Designing a nanobody against ribosomal protein bL21

An exposed phenylalanine marks this site on large ribosomal subunit protein bL21 from the Microgenomates group. Around it lie hydrophobic strand residues, bordered by a tyrosine, a glutamine and a lysine. Every structure and binding outcome here is a computed prediction, and none has been measured.

The target, possibly one domain of the protein: MKYAIIRVKGQQFKVSENDEIEVNNVAQESLKNLEPEVLFYADGEQVKIGNPTLSEVKVDLKFIKNFSDKKITIRKFKAKVGYRRKRGYRPQKTLLRVEKISVS

The starting nanobody: EVQLVESGGGLVQPGGSLRLSCVGSGRFFDAILVGWYRQAPGQEPEFLARIIEGVYIYYADSVKGRFTISRDLAKSTVYLQMDYLKPEDTAVYYCNAWTFEEGKQAWGQGTQVTVSS

Folding the sequences together gives this model.
């Protein structure tokens, strides 16, 4: 199966064409210039290994939407301290789709 | 950081066998790729064998049928069994690994194999 390992906004993903990935929110001005680093490529026996990156492999990402992820509440047990509860935190995310993985 | 140490090299007669070992540290257990290369003096490194994702095994034509790569995850070790050795197999043998966490290759320092009468 054809896939690549890419780095986007400091996060790494193993992706195939038509996969969707969730990354930290991307500023709107950066959407047109979003270019992942490609670290590893495989297509059956055809393997390309970055050192650390591969310039001959391109992964095209398409912006789908920005969204707030599911609410995450983090609490520490502090029985003798007051009752100030940590407010809910909603990570801001961007959904991207892998349109094409191409080798020049 | 993944660190790799090869062992098992030495002097062997033509037709003989050796088993090389490569012990990995750190997140070696997560390696997407593990493999073996060799380099003779004055030559470019030559790919020999690799395991990708623990299941896909590939050999260079020059060693297919004579060399076998295998992995023991419990011992954090990758092996290269070399049979029917020839003088042209004389080289320094290196193992390597590529891990998702590090996003780059790691290499050992090599072990010398000499095939001679």
């Amino acid at each position: 199966m054809k896939y690549a390992i890419i780095r986007v906004k400091g996060q790494q993903f193993k992706v195939s064409e038509n996969d969707e990935i969730e990354v930290n929110n991307v500023a709107q001005e950066s959407l047109k210039n979003l270019e992942p680093e490609v670290l590893f490529y495989a297509d059956g026996e055809q393997v390309k290994i970055g050192n650390p990156t591969l310039s001959e492999v391109k992964v095209d990402l398409k912006f789908i939407k920005n969204f707030s992820d599911k609410k995450i509440t983090i609490r520490k047990f502090k029985a003798k301290v007051g009752y100030r509860r940590k407010r809910g935190y909603r990570p801001q995310k961007t959904l991207l789709r892998v349109e094409k993985i191409s080798v020049s | 950081e993944v660190q790799l140490v090869e062992s098992g090299g030495g002097l062997v007669q033509p037709g003989g066998s050796l088993r090389l070992s490569c012990v990995g540290s750190g997140r070696f257990f997560d390696a997407i790729l593990v493999g073996w290369y060799r380099q003779a003096p004055g030559q470019e490194p030559e790919f020999l064998a690799r395991i990708i994702e623990g299941v896909y095994i590939y050999y260079a034509d020059s060693v297919k049928g004579r060399f076998t790569i295998s992995r023991d995850l419990a011992k954090s070790t990758v092996y290269l069994q070399m049979d029917y050795l020839k003088p042209e197999d004389t080289a320094v043998y290196y193992c390597n690994a590529w891990t998702f966490e590090e996003g780059k290759q790691a290499w050992g320092q090599g072990t010398q194999v000499t095939v001679s009468s």

Numbering runs sequentially along each chain, without an antibody scheme. At the outset, the binder's CDR1 and CDR3 meet target Phe40, while CDR2 reaches Tyr3, Lys14, Glu45 and Val47. Each variant is built on, and compared with, the best design so far, called the parent.

1. Q: Give me a call on L33A/E53D/F100Y: keep, cut, or indifferent? A: Cut; predicted binding worsens sharply. In the parent, binder Leu33 rests on target Phe40 and Ile49, Glu53 engages Tyr3 and Lys14, and Phe100 lies against Ile5, Gln12 and Phe13. The variant has no reliable placement, and with all three CDRs altered, no single change can be blamed.

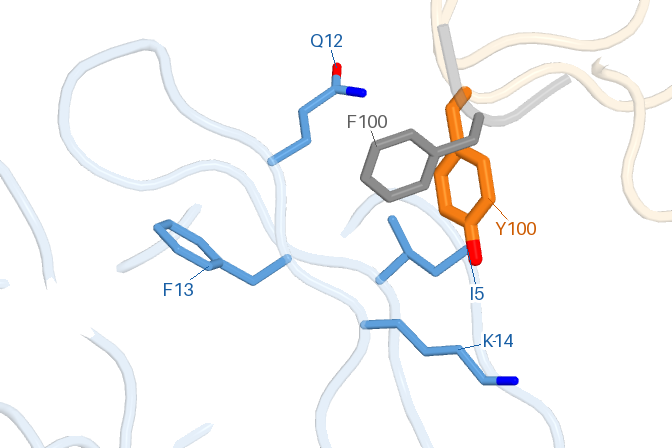
F100Y is overlaid on the parent's pose near target Ile5, Gln12, Phe13 and Lys14, with the old side chain gray, the new one orange and target residues blue. Throughout, dashed lines are the polar contacts of just the one model drawn; the description keeps to bonds found in a majority of the models.

2. Q: Should W98F be avoided? A: On this parent, yes; predicted binding drops steeply. Trp98 in CDR3 spans target Ile5, Leu39, Phe40 and Ile49. Phenylalanine is aromatic but smaller, and may cover too little of that patch in this setting, though the docking is too uncertain to tell.

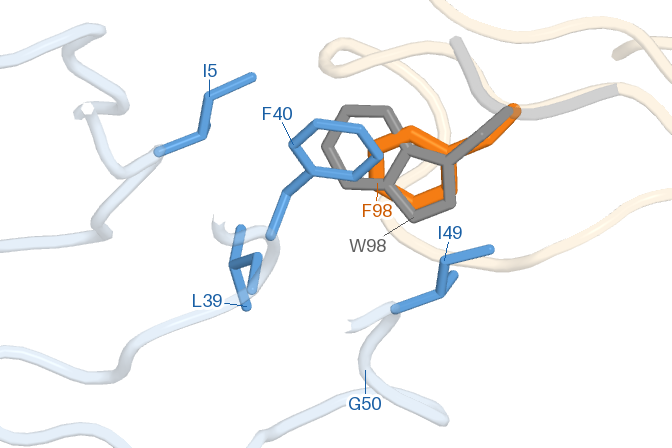
W98F is overlaid on the parent's pose near target Ile5, Leu39, Phe40 and Ile49.

3. Q: Would E53T leave the binder binding the target any differently from the parent? A: Yes, far more weakly, the prediction says. Binder Glu53 packs against and hydrogen-bonds to target Tyr3 and forms a salt bridge with Lys14. Threonine is short and uncharged, which plausibly explains why no convincing complex forms.

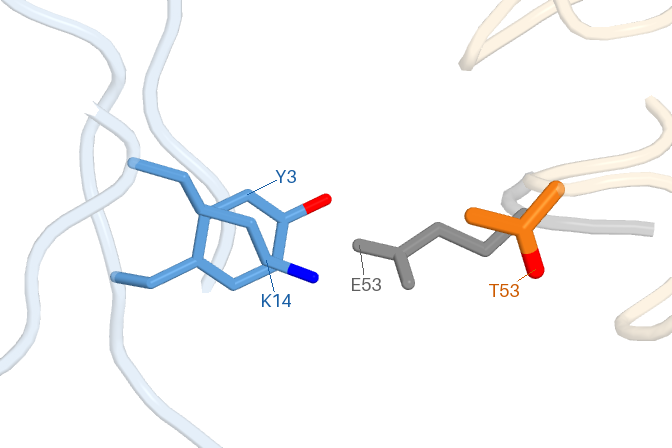
E53T is overlaid on the parent's pose beside target Tyr3 and Lys14.

4. Q: What is the call on I52G? A: Cut; computed binding is much worse. Ile52 in CDR2 leans on target Val47. Glycine removes that hydrophobic side chain and may loosen the loop too, and the binder no longer settles into a clear position.

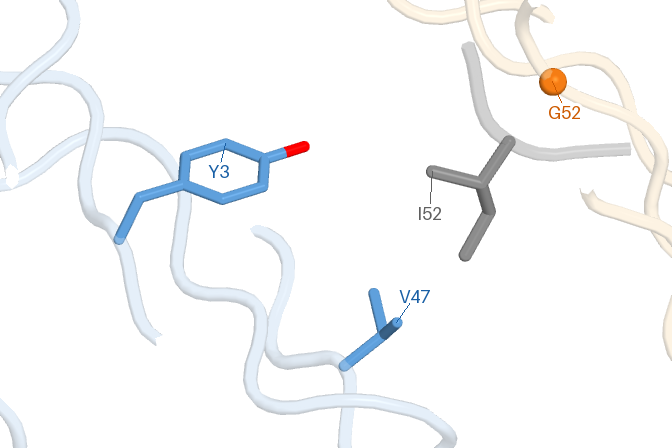
I52G is overlaid on the parent's pose near target Tyr3 and Val47.

5. Q: Should I32H/E53F be avoided? A: Yes, modelled binding falls a long way. Histidine puts a polar ring where binder Ile32 touches target Phe40, and phenylalanine removes the acid facing Tyr3 and Lys14. Either could account for the lack of a trustworthy structure.

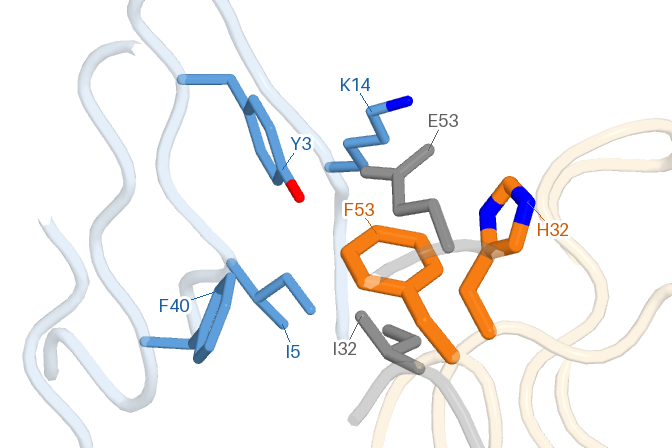
E53F and I32H are shown with target Tyr3, Ile5, Lys14 and Phe40.

6. Q: Would E53L/Q105E make the binder bind any differently? A: Yes, it is expected to bind much more weakly. Leucine cannot reproduce Glu53's polar bonds, and Q105E brings a charge to the CDR3 position beside hydrophobic target Ile49. The complex is unresolved, so the two possible costs cannot be separated.

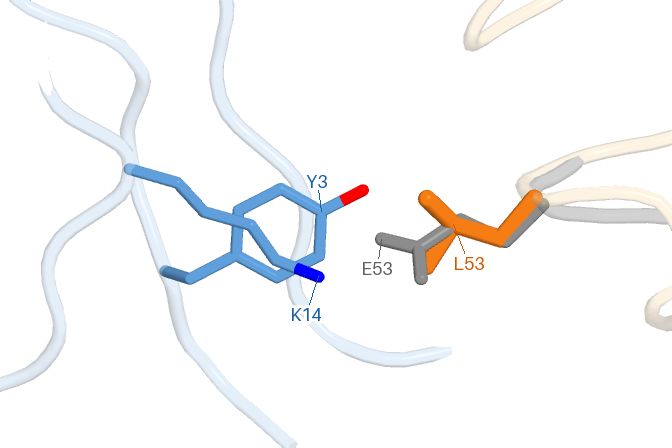
E53L is overlaid on the parent's pose beside target Tyr3 and Lys14.

7. Q: Keep, cut, or indifferent on F100L/G103W? A: Cut; predicted binding worsens. Binder Phe100 lays its ring on target Ile5, Gln12 and Phe13, with a backbone hydrogen bond to Gln12, while Gly103 only grazes Gln12, Leu39 and Pro52. Losing the ring or crowding the loop could each hurt, but there is no dependable pose to inspect.

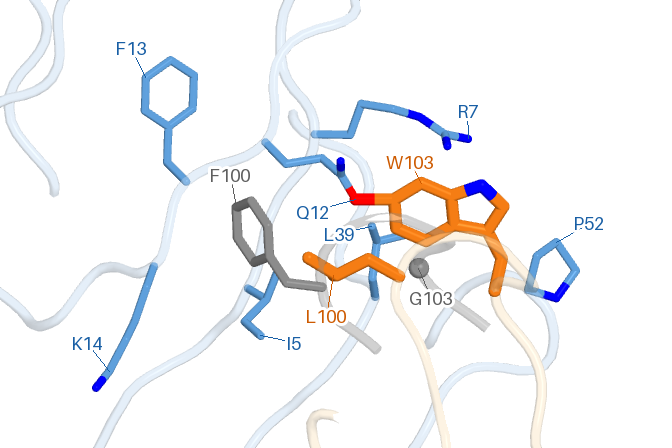
F100L and G103W are shown with target Ile5, Gln12, Phe13, Leu39 and Pro52.

8. Q: Should L33I be avoided? A: Yes, computed binding drops heavily. Leu33 in CDR1 touches target Phe40 and Ile49. Isoleucine is equally hydrophobic but branches next to the backbone, so shape may be the problem. With the placement uncertain, that remains an inference.

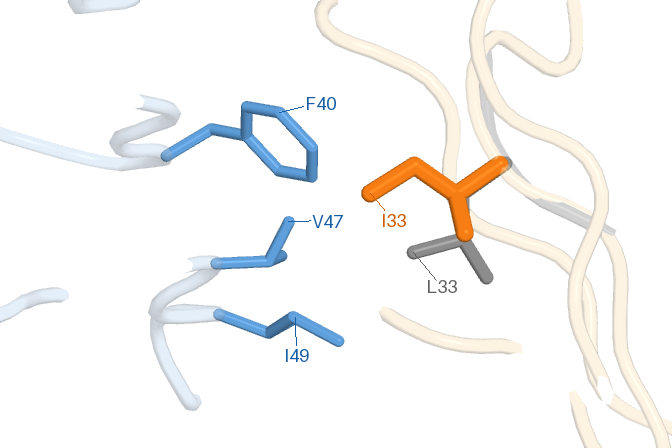
L33I is overlaid on the parent's pose near target Phe40, Val47 and Ile49.

9. Q: Would I52L leave the binder binding any differently? A: Yes, more strongly, by prediction. Binder Leu52 keeps the contact with target Val47 and also reaches Phe40, probably because it branches farther from the backbone. Nearby, binder Arg50 gains packing on Val47 and a hydrogen bond to the Glu45 backbone. This variant becomes the parent.

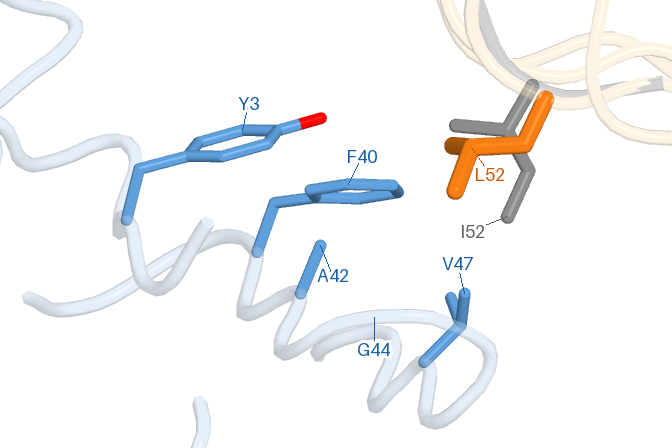
I52L is shown with target Tyr3, Phe40, Ala42 and Val47.

10. Q: Give me a call on R50Y/G103S. A: Cut; modelled binding worsens greatly. Tyr50 in CDR2 still meets target Val47 but lacks arginine's hydrogen bond to the Glu45 backbone. Ser103 in CDR3 gains a hydrogen bond to Gln12. That trade alone does not explain so large a fall.

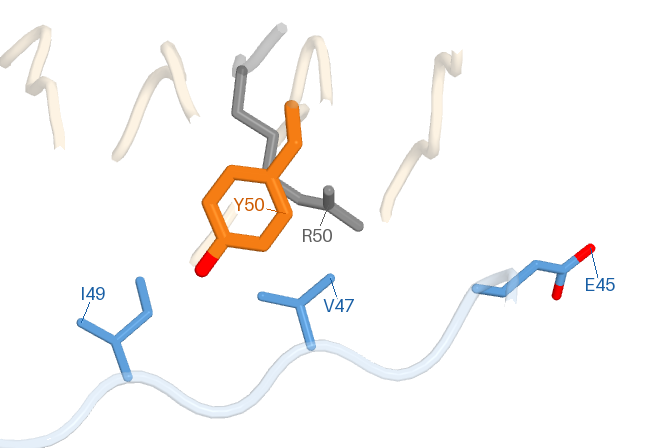
R50Y is shown with target Glu45, Val47 and Ile49.

11. Q: Should W98N/G103L be avoided? A: Yes, predicted binding is far weaker. Small, polar asparagine is a poor chemical match for target Ile5, Leu39 and Phe40, which binder Trp98 covers. Leucine also adds bulk at Gly103. The binder finds no credible position, and either change may contribute.

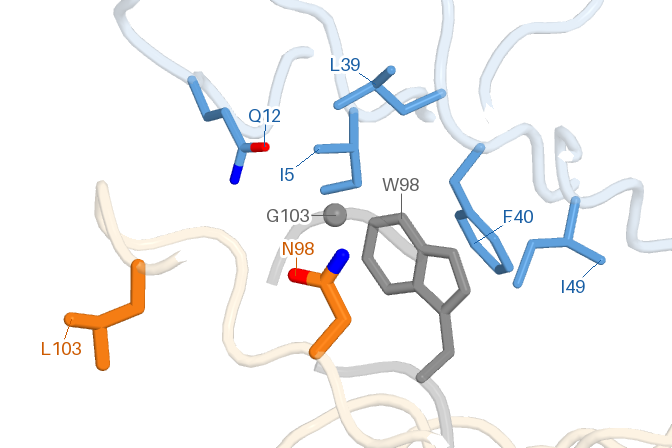
W98N and G103L are shown with target Ile5, Gln12, Leu39, Phe40 and Ile49.

12. Q: Would I32V/E53D/W98F bind any differently from the parent? A: Yes, more strongly in the model. Binder Val32 stays on target Phe40. Asp53 keeps the packing and hydrogen bond with Tyr3, though the Lys14 salt bridge goes. Phe98 holds Ile5, Leu39 and Phe40 and adds Ile49, which this parent's tryptophan misses. Since W98F alone fares badly on the starting design, its effect seems to depend on its neighbours. No change earns sole credit, and all three carry forward.

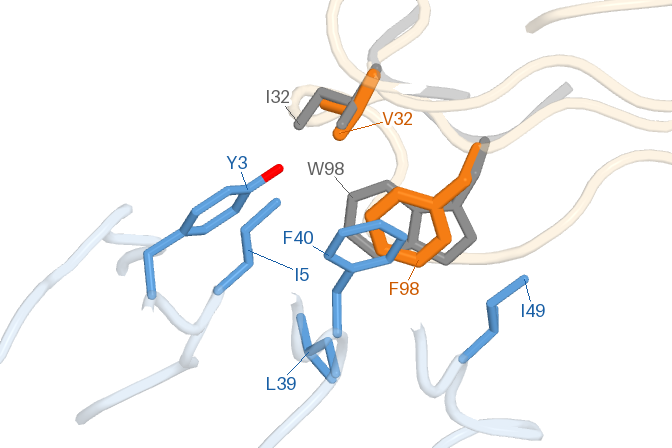
W98F and I32V are shown with target Tyr3, Ile5, Leu39, Phe40 and Ile49.

13. Q: What about R50Y by itself: keep, cut, or indifferent? A: Cut; expected binding worsens. This time binder Tyr50 preserves both the Val47 packing and the hydrogen bond to the target's Glu45 backbone, so those contacts do not explain the loss. Arginine's flexibility, or its positive charge near acidic Glu45, may be what matters.

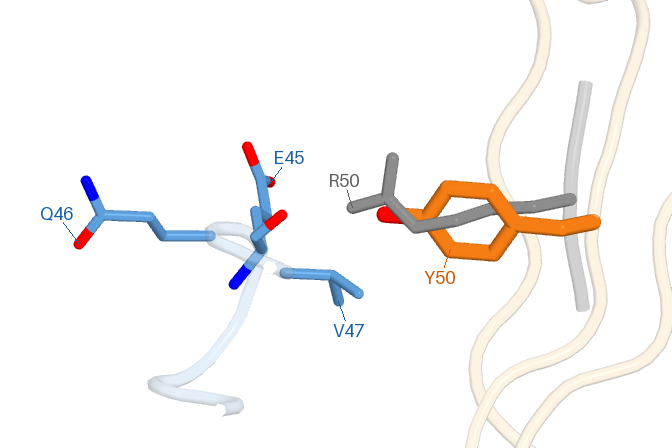
R50Y is shown with target Glu45, Gln46 and Val47.

14. Q: Should F98I/G103S/Q105I be avoided? A: Yes, computed binding drops sharply, with no reliable pose. All three changes lie in CDR3. Isoleucine replaces the ring covering target Ile5, Leu39, Phe40 and Ile49, another replaces the glutamine on Ile49, and serine replaces a glycine in light contact. Hydrophobicity alone may not be enough at position 98, though its role is not isolated.

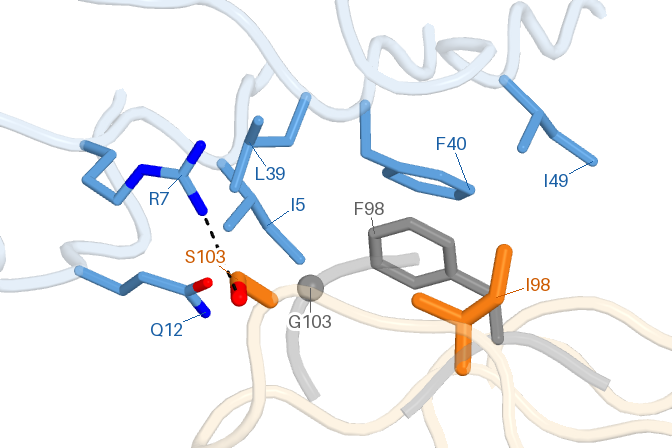
F98I and G103S are shown with target Ile5, Arg7, Gln12, Leu39, Phe40 and Ile49.

15. Q: Would G103S alone make the binder bind any differently? A: No, essentially no differently in the prediction. Binder Gly103 just brushes target Arg7, Gln12 and Leu39, whereas serine hydrogen-bonds to Gln12 and packs on Leu39. An exposed hydrogen bond competes with water, which may be why it adds so little. The parent keeps its glycine.

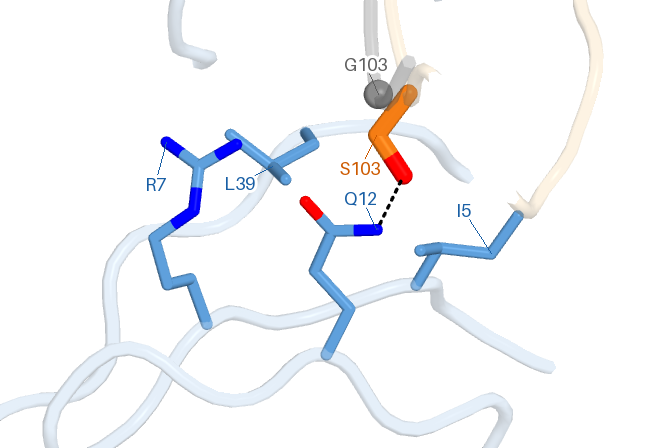
G103S is shown with target Ile5, Arg7, Gln12 and Leu39.

16. Q: What is the call on E102Y/Q105F? A: Cut; predicted binding is much worse. In CDR3, Glu102 sits at the fringe of target Arg7 and Gln12, and Gln105 rests on Ile49. Two large rings might crowd this edge or reshape the loop, but the structure is too doubtful to say.

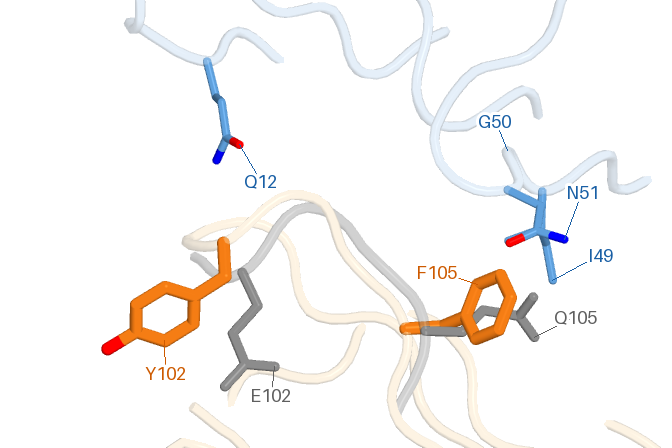
Q105F and E102Y are shown with target Gln12, Ile49, Gly50 and Asn51.

17. Q: Should V32I/D53K/F100M be avoided? A: Yes, modelled binding falls steeply. V32I restores the starting residue on target Phe40. D53K replaces Tyr3's acidic partner with a positive charge near Lys14, and F100M removes the ring lying along Ile5, Gln12, Phe13 and Lys14. The last two are the likelier culprits, though no clear pose confirms it.

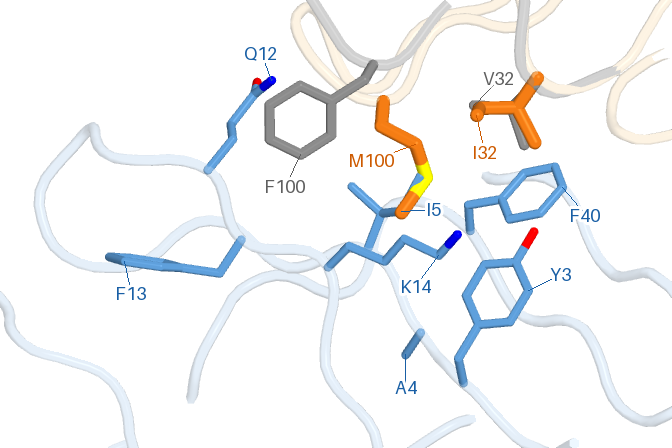
F100M and V32I are overlaid on the parent's pose near target Ile5, Gln12, Phe13, Lys14 and Phe40.

18. Q: Would L33S/Y58F leave the binder binding any differently? A: Yes, it is predicted to bind more strongly. Ser33 in CDR1 keeps target Phe40 but gives up Ile49. In CDR2, Phe58 packs on Gly44 and Glu45, where the parent's tyrosine only skims Glu45. Binder Asp53 gains a salt bridge with Lys14 and Gln105 a hydrogen bond to the Gly50 backbone, while Arg50 loses its bond to Glu45. The binder may be reseating slightly. Both changes enter the parent and share the credit.

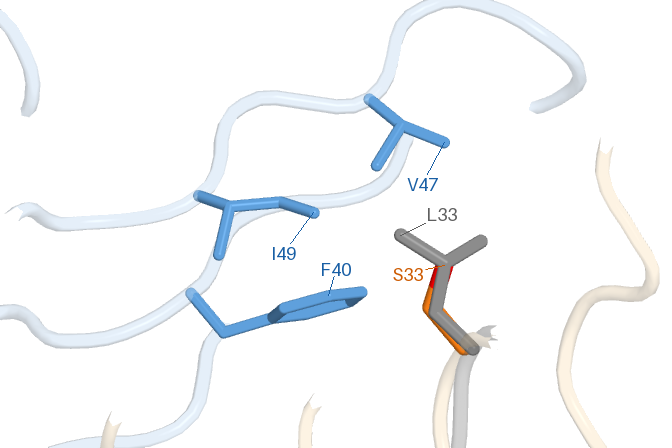
L33S is shown with target Phe40, Val47 and Ile49.

19. Q: Give me a call on V32A/R50I/F98L. A: Cut; computed binding worsens greatly. The changes trim binder Val32 on target Ile5 and Phe40, remove the charge of Arg50 on Val47, and take away Phe98's ring on Leu39, Phe40 and Ile49. No convincing complex emerges, perhaps because too much is stripped away at once.

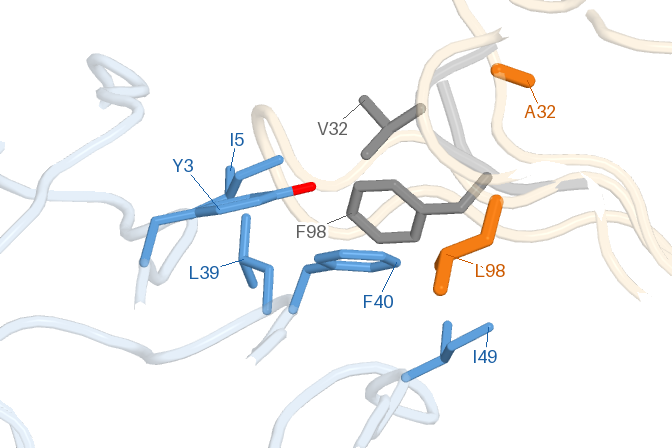
F98L and V32A are overlaid on the parent's pose near target Ile5, Leu39, Phe40 and Ile49.

The best design is variant 18, which carries I32V/L33S/I52L/E53D/Y58F/W98F. It is predicted to bind far better than the start, and its interface is modelled with confidence.

Its sequence: EVQLVESGGGLVQPGGSLRLSCVGSGRFFDAVSVGWYRQAPGQEPEFLARILDGVYIFYADSVKGRFTISRDLAKSTVYLQMDYLKPEDTAVYYCNAFTFEEGKQAWGQGTQVTVSS

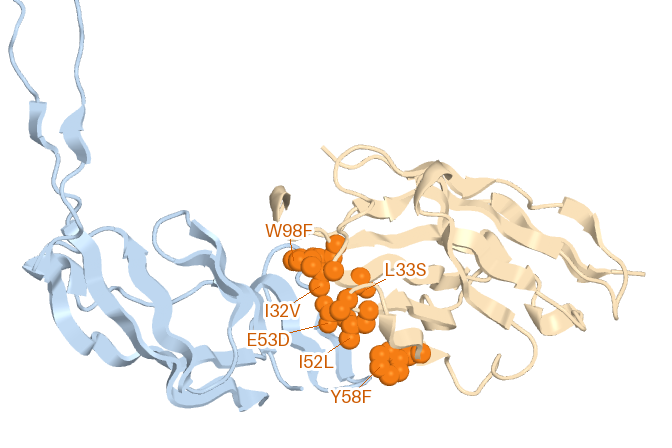
The whole final complex shows the target in pale blue and the binder in pale orange, with side chains that differ from the start as orange spheres.

The predictions favor a binder that surrounds target Phe40 with well-fitted side chains: Val32, Ser33, Leu52 and Phe98. Leucine at 52, which also meets Ala42 and Val47, is the only change to improve predicted binding by itself. Position 98 appears to need an aromatic ring against Leu39, Phe40 and Ile49, with the best size depending on its neighbours.

Around that core, they favor an acid at binder position 53 for target Tyr3 and Lys14, and phenylalanine at 100 for Ile5, Gln12 and Phe13. Arginine suits position 50 beside Val47, phenylalanine fits at 58 against Gly44 and Glu45, and glutamine at 105 reaches Ile49 and the Gly50 backbone. Glycine or serine serves at 103.

The predictions argue against glycine at 52, isoleucine at 33 and tyrosine at 50. Variants that lose the acid at 53, lose the ring at 98 or 100, or add large side chains at 102, 103 or 105 also fare poorly, although most of that evidence comes from combined changes.